# An antibody Fv against the ribonuclease P protein of Brevibacillus

The target, the Brevibacillus ribonuclease P protein component: MHRSHRLKKNEQFQAVFQRGSSAANKQFVLYSAKQEGQAAFRAGISVSKKIGNAVVRNRVKRLIREAVARMESDIPVGLDLVIIARPGVEAMTLEAIEQSLLHVMKRAKVIKQAPVHNGKRDGKRG

The starting Fv, numbered sequentially along each chain: VH: QVQLVQSGAEVKKPGASVKVSCKASGYDNDIHRMHWVRQAPGQRLEWMGWILLEFDSTKYSQKFQGRVTITRDTSASTAYMELSSLRSEDTAVYYCAGPDLNYESIYFFLYWGQGTLVTVSS VL: DIQMTQSPSTLSASVGDRVTITCRASQSISQYLAWYQQKPGKAPKLLIYDASNLLSGVPSRFSGSGSGTEFTLTISSLQPDDFATYYCQQTYNGTSTFGQGTKVEIK

The two are predicted to dock like this:
Amino acid sequence: MHRSHRLKKNEQFQAVFQRGSSAANKQFVLYSAKQEGQAAFRAGISVSKKIGNAVVRNRVKRLIREAVARMESDIPVGLDLVIIARPGVEAMTLEAIEQSLLHVMKRAKVIKQAPVHNGKRDGKRG
Amino acid sequence: QVQLVQSGAEVKKPGASVKVSCKASGYDNDIHRMHWVRQAPGQRLEWMGWILLEFDSTKYSQKFQGRVTITRDTSASTAYMELSSLRSEDTAVYYCAGPDLNYESIYFFLYWGQGTLVTVSS
Amino acid sequence: DIQMTQSPSTLSASVGDRVTITCRASQSISQYLAWYQQKPGKAPKLLIYDASNLLSGVPSRFSGSGSGTEFTLTISSLQPDDFATYYCQQTYNGTSTFGQGTKVEIK
């Protein structure tokens, strides 16, 4: 995930929690809130100390950032996201994390489910 | 198994404060909003606010802003709701409530505490 | 504040009747609506979440529909256990508001 797509300040996390909608699956809790403008999306990542030591948590954060980078063209402008990893995520591959994030983002209505048409996705910007 | 256990009934005089506790077990309420809801006799359910424990984030209903404070115990999975400047109209059953963490939405209230009756009388 | 208005406030019905309760939001809440059943002296019990998803263990005679501003709860064939008060709840944008309730009582 490129640094231009990162939420960095506690104030920005709090803003998402205050207004945001939430969705969850087995691996993640996702909070999402609309920005006032139409800037590129931003995402913050939280990995609890319950998931592991600093080495494990940093690996999980890196995998989540990479997974988000792989789907960033599907995430609409004007959104701020907070991605909270749940216990069990530390045992997952990047590909599994990516599929789980896609799943929870569809539940959160961050990413529209594209109609099946010759394998090409529709509605990339939401 | 998820369980929300609340503190016992209280009797208060007008102008006092009350602090009700809610201890969660069986799920991680640190990363989910824990809500407080009250119901006066014969009245609708009223949402009071929530706390998101991991992030020390709170939100309050406009009606209760300035009188309600929702806090946490940093050593336990326990939330507190304090209501100040009590009036007779604050006589109600107070509930804590939380979502199902394993399914599609974390904003509906699957789990409810047993309720805490607060009576405000002179 | 999002206002939630239920209709009717009280409903008299017989066992076996089809019962429909409506809930209207003062603005669009997409599908962020739940239905609860409450019996006297007890905490509310969740029946339906996200407007139409039946909670596991809730009888299939209960169903929900709607999106945006108008929602319905339907009981296809009323049973004795269904006489209770029903509440809708919005959970849009990090806040919550309940409807005033609909009491379903025996005719």
């Amino acid at each position: 995930m490129h640094r231009s797509h990162r939420l960095k300040k506690n104030e920005q996390f709090q803003a998402v929690f205050q207004r945001g909608s939430s969705a969850a699956n087995k691996q993640f809790v996702l909070y999402s809130a609309k920005q006032e403008g139409q800037a590129a999306f931003r995402a913050g990542i939280s990995v609890s100390k319950k998931i592991g030591n600093a080495v494990v948590r940093n690996r999980v954060k890196r995998l989540i950032r990479e997974a988000v980078a792989r789907m960033e063209s599907d995430i609409p402008v004007g959104l701020d996201l907070v991605i909270i990893a749940r216990p069990g995520v530390e045992a997952m591959t990047l590909e599994a994390i990516e599929q789980s994030l896609l799943h929870v983002m569809k539940r959160a209505k961050v990413i529209k489910q594209a109609p099946v048409h010759n394998g090409k996705r529709d509605g990339k910007r939401g | 198994q998820v369980q929300l256990v609340q503190s016992g009934a209280e009797v208060k005089k007008p102008g006092a404060s009350v602090k009700v506790s809610c201890k969660a077990s069986g799920y991680d309420n640190d990363i989910h909003r824990m809500h407080w809801v009250r119901q006066a006799p014969g009245q609708r359910l009223e949402w009071m606010g929530w706390i998101l424990l991991e992030f020390d984030s709170t939100k309050y209903s406009q009606k209760f802003q300035g009188r309600v404070t929702i806090t946490r115990d940093t050593s336990a999975s326990t939330a507190y709701m304090e209501l100040s400047s009590l009036r007779s109209e604050d006589t109600a059953v107070y509930y804590c409530a939380g979502p199902d963490l394993n399914y599609e939405s974390i904003y509906f209230f699957l789990y409810w505490g047993q309720g805490t009756l607060v009576t405000v009388s002179s | 504040d999002i206002q939630m208005t239920q209709s009717p406030s009280t409903l008299s019905a017989s066992v076996g009747d089809r019962v429909t309760i409506t809930c209207r939001a003062s603005q669009s809440i997409s599908q962020y609506l739940a239905w609860y059943q409450q019996k006297p002296g007890k905490a509310p019990k969740l029946l339906i979440y996200d407007a139409s998803n039946l909670l596991s263990g809730v009888p299939s005679r209960f169903s929900g529909s709607g999106s945006g501003t108008e929602f319905t709860l339907t009981i296809s064939s009323l049973q004795p256990d269904d006489f209770a008060t029903y509440y809708c709840q919005q959970t849009y944008n990090g806040t919550s508001t309940f409807g005033q309730g609909t009491k379903v009582e025996i005719k």

All structures and binding outcomes described here were computed, and none was measured.

## The light-chain edge and CDR-H2

Step 1, VL Tyr32Lys, was predicted to bind more weakly than the starting design, which served as the first reference. The tyrosine, in CDR-L1, had only grazed target Ser21 and Ala108, and the lysine found no lasting partner. VH Tyr107 gained a hydrogen bond to the backbone of target Ser22, but the mutation was dropped. Such faint contacts at position 32 explained little of the decline.

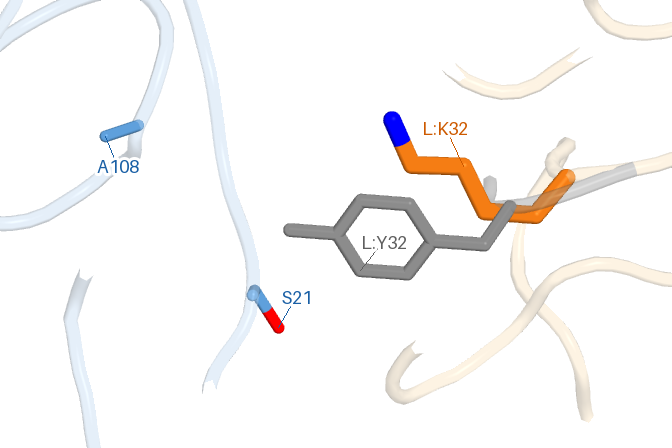
VL Tyr32Lys near target Ser21 and Ala108, with the old side chain in gray, the new one in orange and target residues in blue. Here and below, any dashes link polar atoms that lie close in one sampled model; the text goes by what most predictions agree on, which may be fewer bonds.

In step 2, VH Ser57Pro ranked far lower than the reference and was discarded. This CDR-H2 serine had hydrogen-bonded to Gln14 and Gln18 and rested against Phe17, all on a target helix. With proline, the complex could not be modelled reliably. Proline has neither a hydroxyl nor a backbone NH and restricts the backbone, so it may have both removed hydrogen bonds and distorted the loop.

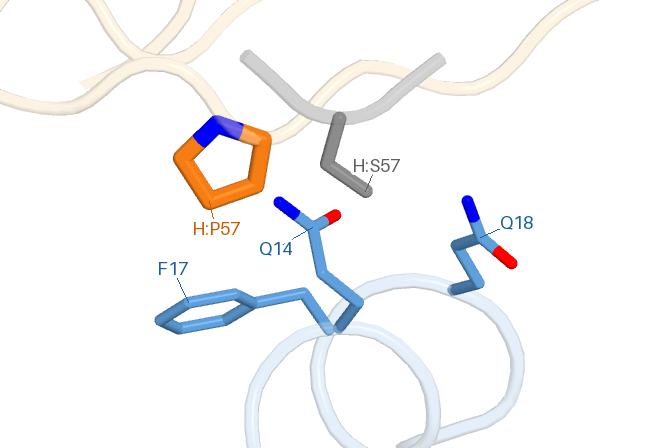
VH Ser57Pro with target Gln14, Phe17 and Gln18.

## Around target Ser22 and Phe17

Step 3 introduced VH Tyr107Asp, and predicted affinity was much higher. The CDR-H3 tyrosine had merely brushed Ser22, on a target strand, whereas aspartate hydrogen-bonded to both its backbone and its side chain. A short carboxylate can accept hydrogen bonds from an amide NH and a hydroxyl together, which probably suited this spot better than a bulky ring. This design became the reference.

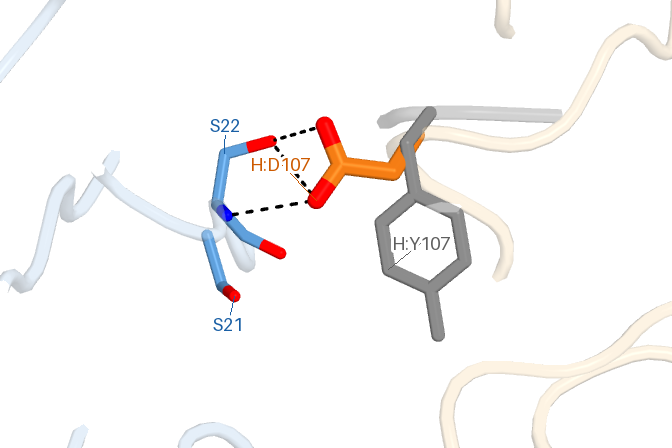
VH Tyr107Asp beside target Ser21 and Ser22.

VH Phe55Ile, in step 4, was inferior by the score and was not kept. The CDR-H2 phenylalanine had lain against target Phe17, Ser46 and Ile84, while its backbone hydrogen-bonded to Gln14. Isoleucine retained only the Phe17 contact, and nearby VH Ser57 lost its own contact with that ring. Hydrophobicity alone was apparently insufficient: the shorter, branched side chain did not span the gap between the target's helix and strands.

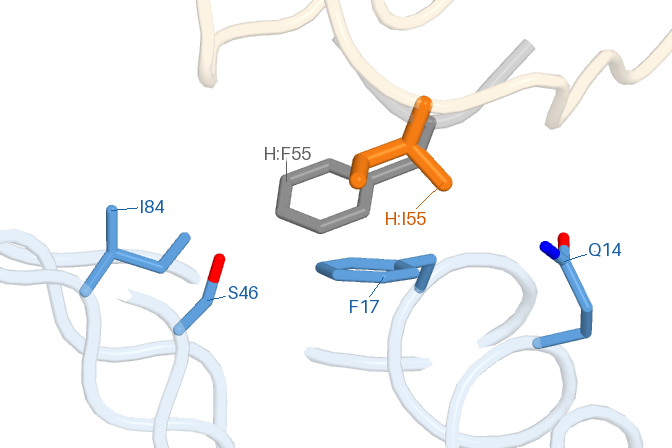
VH Phe55Ile with target Gln14, Phe17, Ser46 and Ile84.

Step 5 tried VL Tyr32Lys on the reference carrying VH Asp107, and it ranked about level. Here the tyrosine sat against target Ser21, while lysine only skimmed Ser21 and Ser22. Tyrosine stayed. Taken with step 1, this suggested that lysine offered nothing at this position and that its cost depended on the rest of the design.

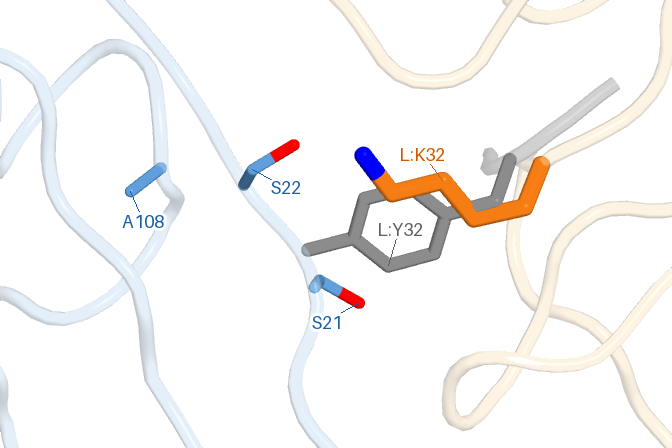
VL Tyr32Lys near target Ser21, Ser22 and Ala108.

## CDR-H1 and CDR-H3 along the target strands

With VH Ile31Phe, step 6 gave a design expected to be a stronger binder. The CDR-H1 isoleucine had contacted target Val29, Ile84 and Arg86, and its backbone had hydrogen-bonded to target Tyr31. Phenylalanine preserved all of this and also reached target Ser48. The larger ring probably covered this partly hydrophobic surface more completely. The mutation joined VH Asp107 in the new reference.

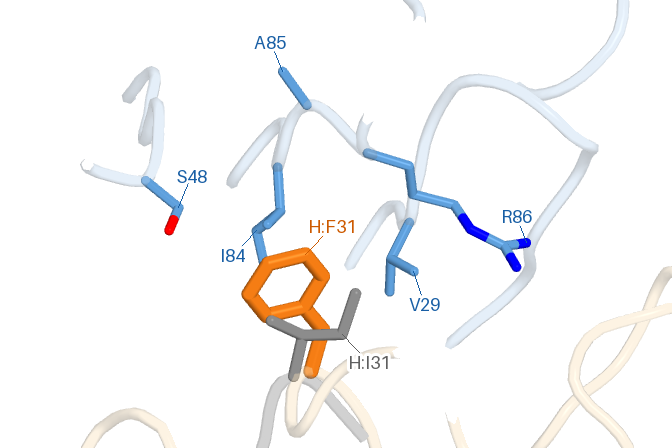
VH Ile31Phe with target Val29, Ser48, Ile84, Ala85 and Arg86.

Step 7, VH Tyr103Ala, had lower predicted affinity and was set aside. Both residues made only marginal contact with target Ala24 and Arg107, so the visible changes lay elsewhere. VH Phe31 lost contact with target Val29 and Arg86, although VH Asp28 gained a salt bridge to target Lys50. The ring at 103 may have supported the arrangement of the binding loops while contributing little directly.

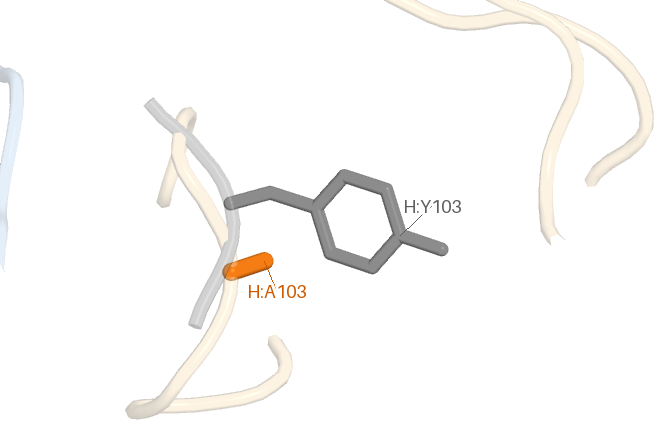
VH Tyr103Ala, with no target residue near enough to be drawn.

In step 8, VH Leu101Pro was predicted to bind more weakly, and the reference stood. Proline kept the hydrogen bond from this CDR-H3 position's backbone to target Arg86, and VH His32 gained contact with target Val29. However, VH Phe31 came away from Arg86, and VH Glu104 lost its backbone-to-backbone hydrogen bond with target Ala24. Proline's constraint seemed to shift the loop even though the local bond survived.

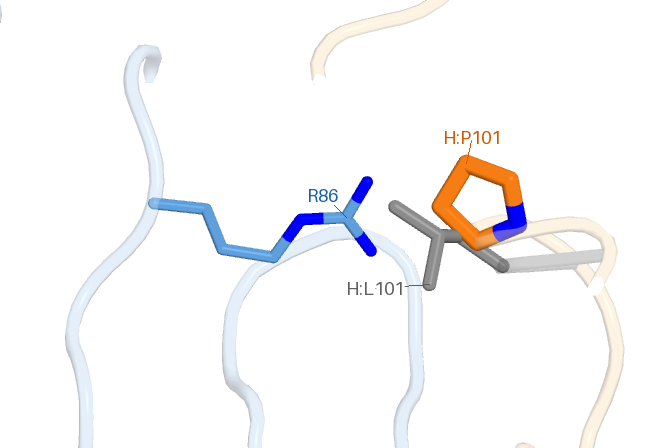
VH Leu101Pro beside target Arg86.

VH Leu101Asp, in step 9, ranked lower and was also left behind. An acid near target Arg86 could in principle form a salt bridge, but this aspartate held no persistent contact, not even leucine's backbone hydrogen bond. VH Glu104 lost its bond to target Ala24, and VH Ile106 lost contact with the same residue. Since both replacements at 101 disturbed the Ala24 pairing, leucine probably helped hold CDR-H3 in shape.

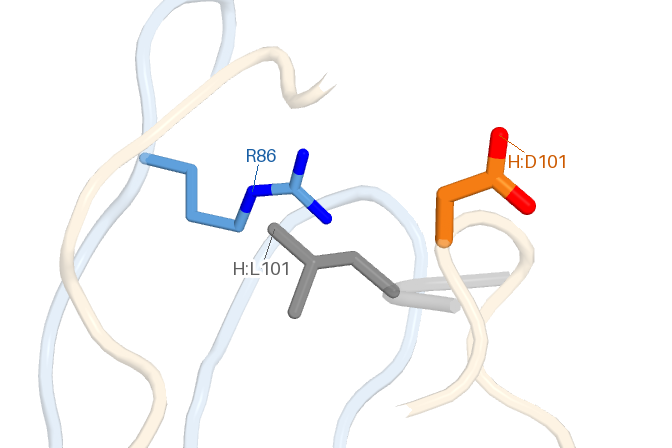
VH Leu101Asp beside target Arg86.

Step 10 tested VH Tyr103Phe, and predicted affinity was essentially unchanged. Like tyrosine, phenylalanine sat at the fringe of target Ala24 and Arg107, and tyrosine was retained. Compared with the alanine of step 7, this implied that the ring's bulk mattered and the hydroxyl was dispensable.

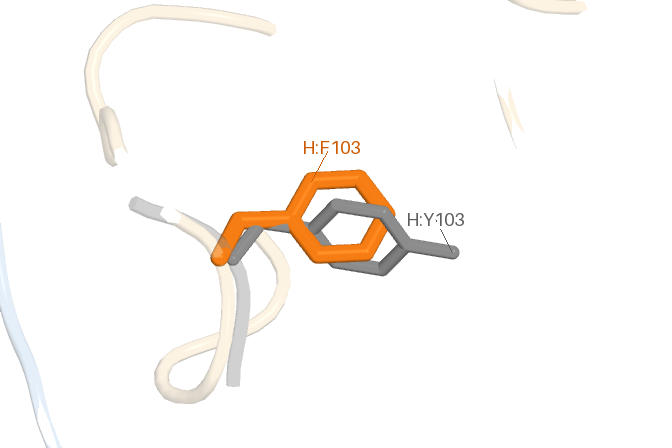
VH Tyr103Phe, with no target residue close enough to appear.

In step 11, VH Glu104Ala was comparable to the reference by the score and was not adopted. Alanine kept both the backbone pairing with target Ala24 and the contact with target Arg107, while VL Gln31 gained contact with target Lys109. The glutamate had formed no salt bridge with Arg107, so this position appeared to work mainly through its backbone.

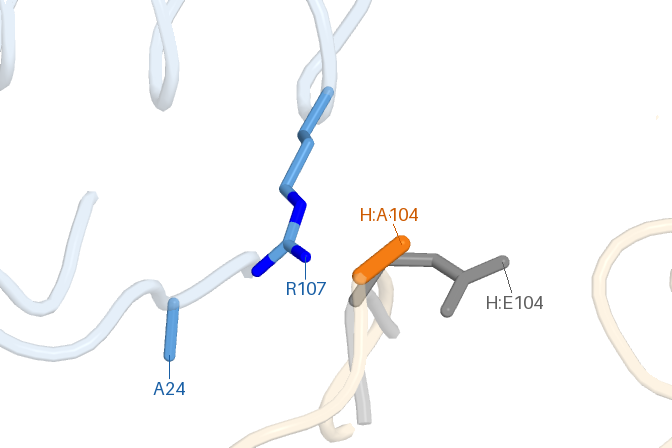
VH Glu104Ala with target Ala24 and Arg107.

## The end of the target helix

Step 12, VH Arg33Lys, produced a design expected to be a weaker binder, so arginine stayed. In CDR-H1, it had hydrogen-bonded to the backbones of target Phe17 and Gly20 and leaned on target Tyr31. Lysine kept only the bond to Phe17, and VH Ser57 lost its contact with the Phe17 ring. Charge was conserved, so the likely difference was geometry: arginine's broad, flat guanidinium group can bridge separate carbonyls and lie against an aromatic ring.

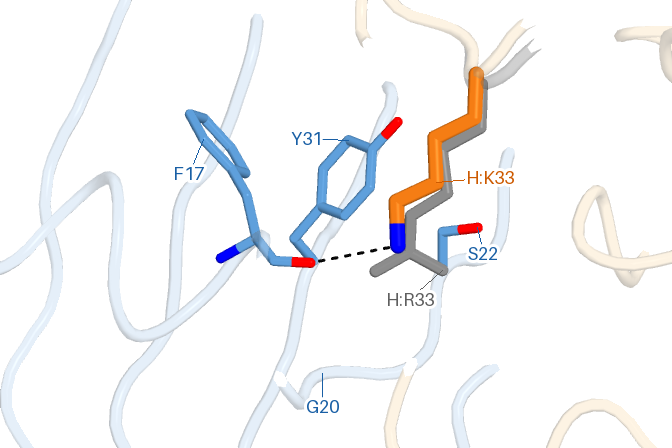
VH Arg33Lys with target Phe17, Gly20, Ser22 and Tyr31.

VL Gly94Thr, in step 13, ranked lower and was not carried forward. The CDR-L3 glycine had made a backbone-to-backbone hydrogen bond with target Arg19. Threonine instead bonded to the backbone of target Gln18 and pressed against Gln18 and Arg19. Meanwhile, contacts disappeared between VH Phe31 and target Arg86, VH Asp107 and target Ser22, and VL Tyr32 and target Ser21. Making room for a side chain may have nudged the whole Fv, at a cost greater than the local gain.

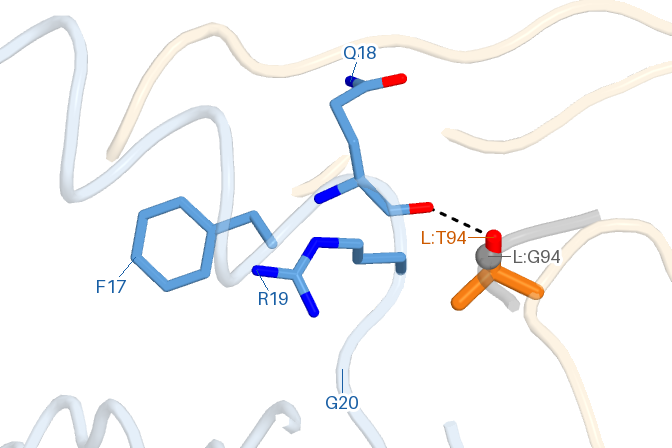
VL Gly94Thr with target Phe17, Gln18, Arg19 and Gly20.

## The surface around target Val29

Step 14 made VH Phe31Tyr, which was predicted to bind about as tightly as the reference. Tyrosine kept the contacts with target Val29, Ile84 and Arg86 and the backbone bond to target Tyr31, and it hydrogen-bonded to target Ser48, which phenylalanine had simply touched. That bond brought no net benefit, perhaps because it only replaced bonds to water. Phenylalanine remained.

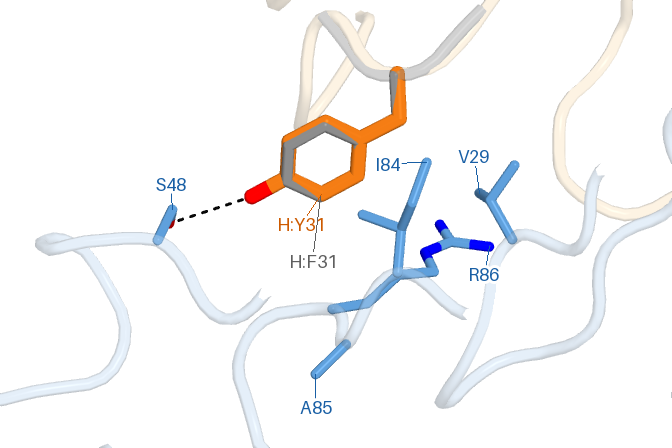
VH Phe31Tyr with target Val29, Ser48, Ile84, Ala85 and Arg86.

In step 15, VH Ile106Val was inferior by the score and was rejected. Valine touched the same target residues as the CDR-H3 isoleucine: Ser22, Ala23 and Ala24. Elsewhere, VH Asp28 gained a salt bridge to target Lys50, VH Leu101 settled against target Arg86, and VL Gln31 met target Lys109. But VH Phe31 lost target Val29 and Arg86, and VH Glu104 lost its backbone bond to Ala24. Isoleucine's extra carbon may have helped seat the loop on the strand.

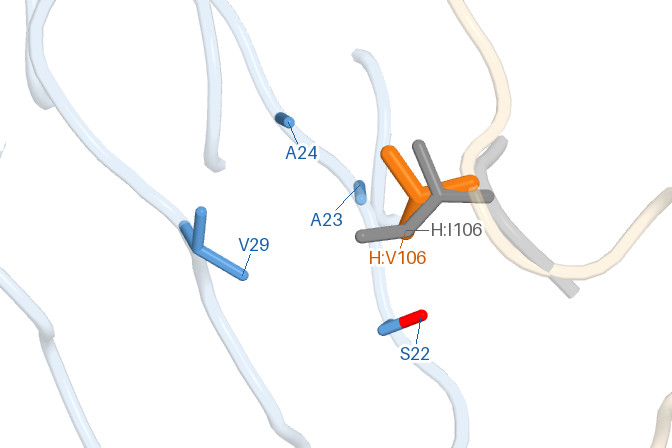
VH Ile106Val with target Ser22, Ala23, Ala24 and Val29.

## The interface as a whole

The best design carried VH Ile31Phe + VH Tyr107Asp. It ranked far higher than the start, and its interface was predicted with confidence.

Its sequence: VH: QVQLVQSGAEVKKPGASVKVSCKASGYDNDFHRMHWVRQAPGQRLEWMGWILLEFDSTKYSQKFQGRVTITRDTSASTAYMELSSLRSEDTAVYYCAGPDLNYESIDFFLYWGQGTLVTVSS VL: DIQMTQSPSTLSASVGDRVTITCRASQSISQYLAWYQQKPGKAPKLLIYDASNLLSGVPSRFSGSGSGTEFTLTISSLQPDDFATYYCQQTYNGTSTFGQGTKVEIK

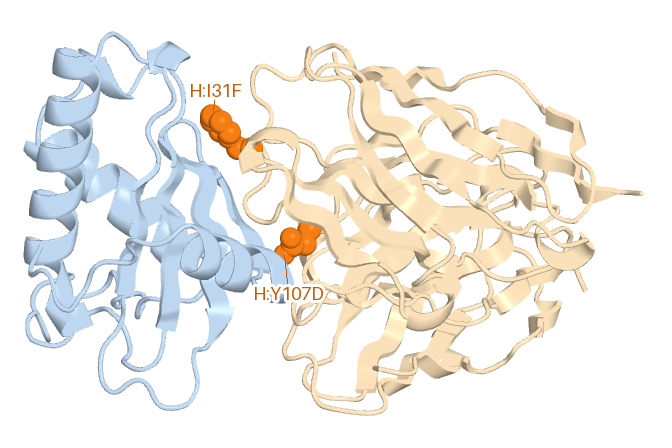
The whole final complex, with the target in pale blue, the binder in pale orange and the side chains that differ from the start as orange spheres.

The predictions favored an interface carried mainly by VH. At VH 107 they favored aspartate, hydrogen-bonded to target Ser22, which gave the largest gain. At VH 31 they favored an aromatic ring over target Val29, Ile84 and Arg86, with phenylalanine and tyrosine about equal. Around target Phe17, they preferred arginine at VH 33, phenylalanine at VH 55 and serine at VH 57. VH Trp50, Leu52, Thr58 and Lys59 also contacted that helix but were never varied.

Along the target strand from Ser22 to Ala24, the predictions favored VH Ile106, apparently supported by Leu101 and a ring at 103, while VH 104 tolerated alanine. On VL, they preferred glycine at 94 and gave no reason to replace Tyr32. They argued against proline at VH 57 or 101, aspartate at VH 101, and smaller side chains at VH 33, 55, 103 and 106. New local contacts were no advantage when they came with the loss of established ones elsewhere.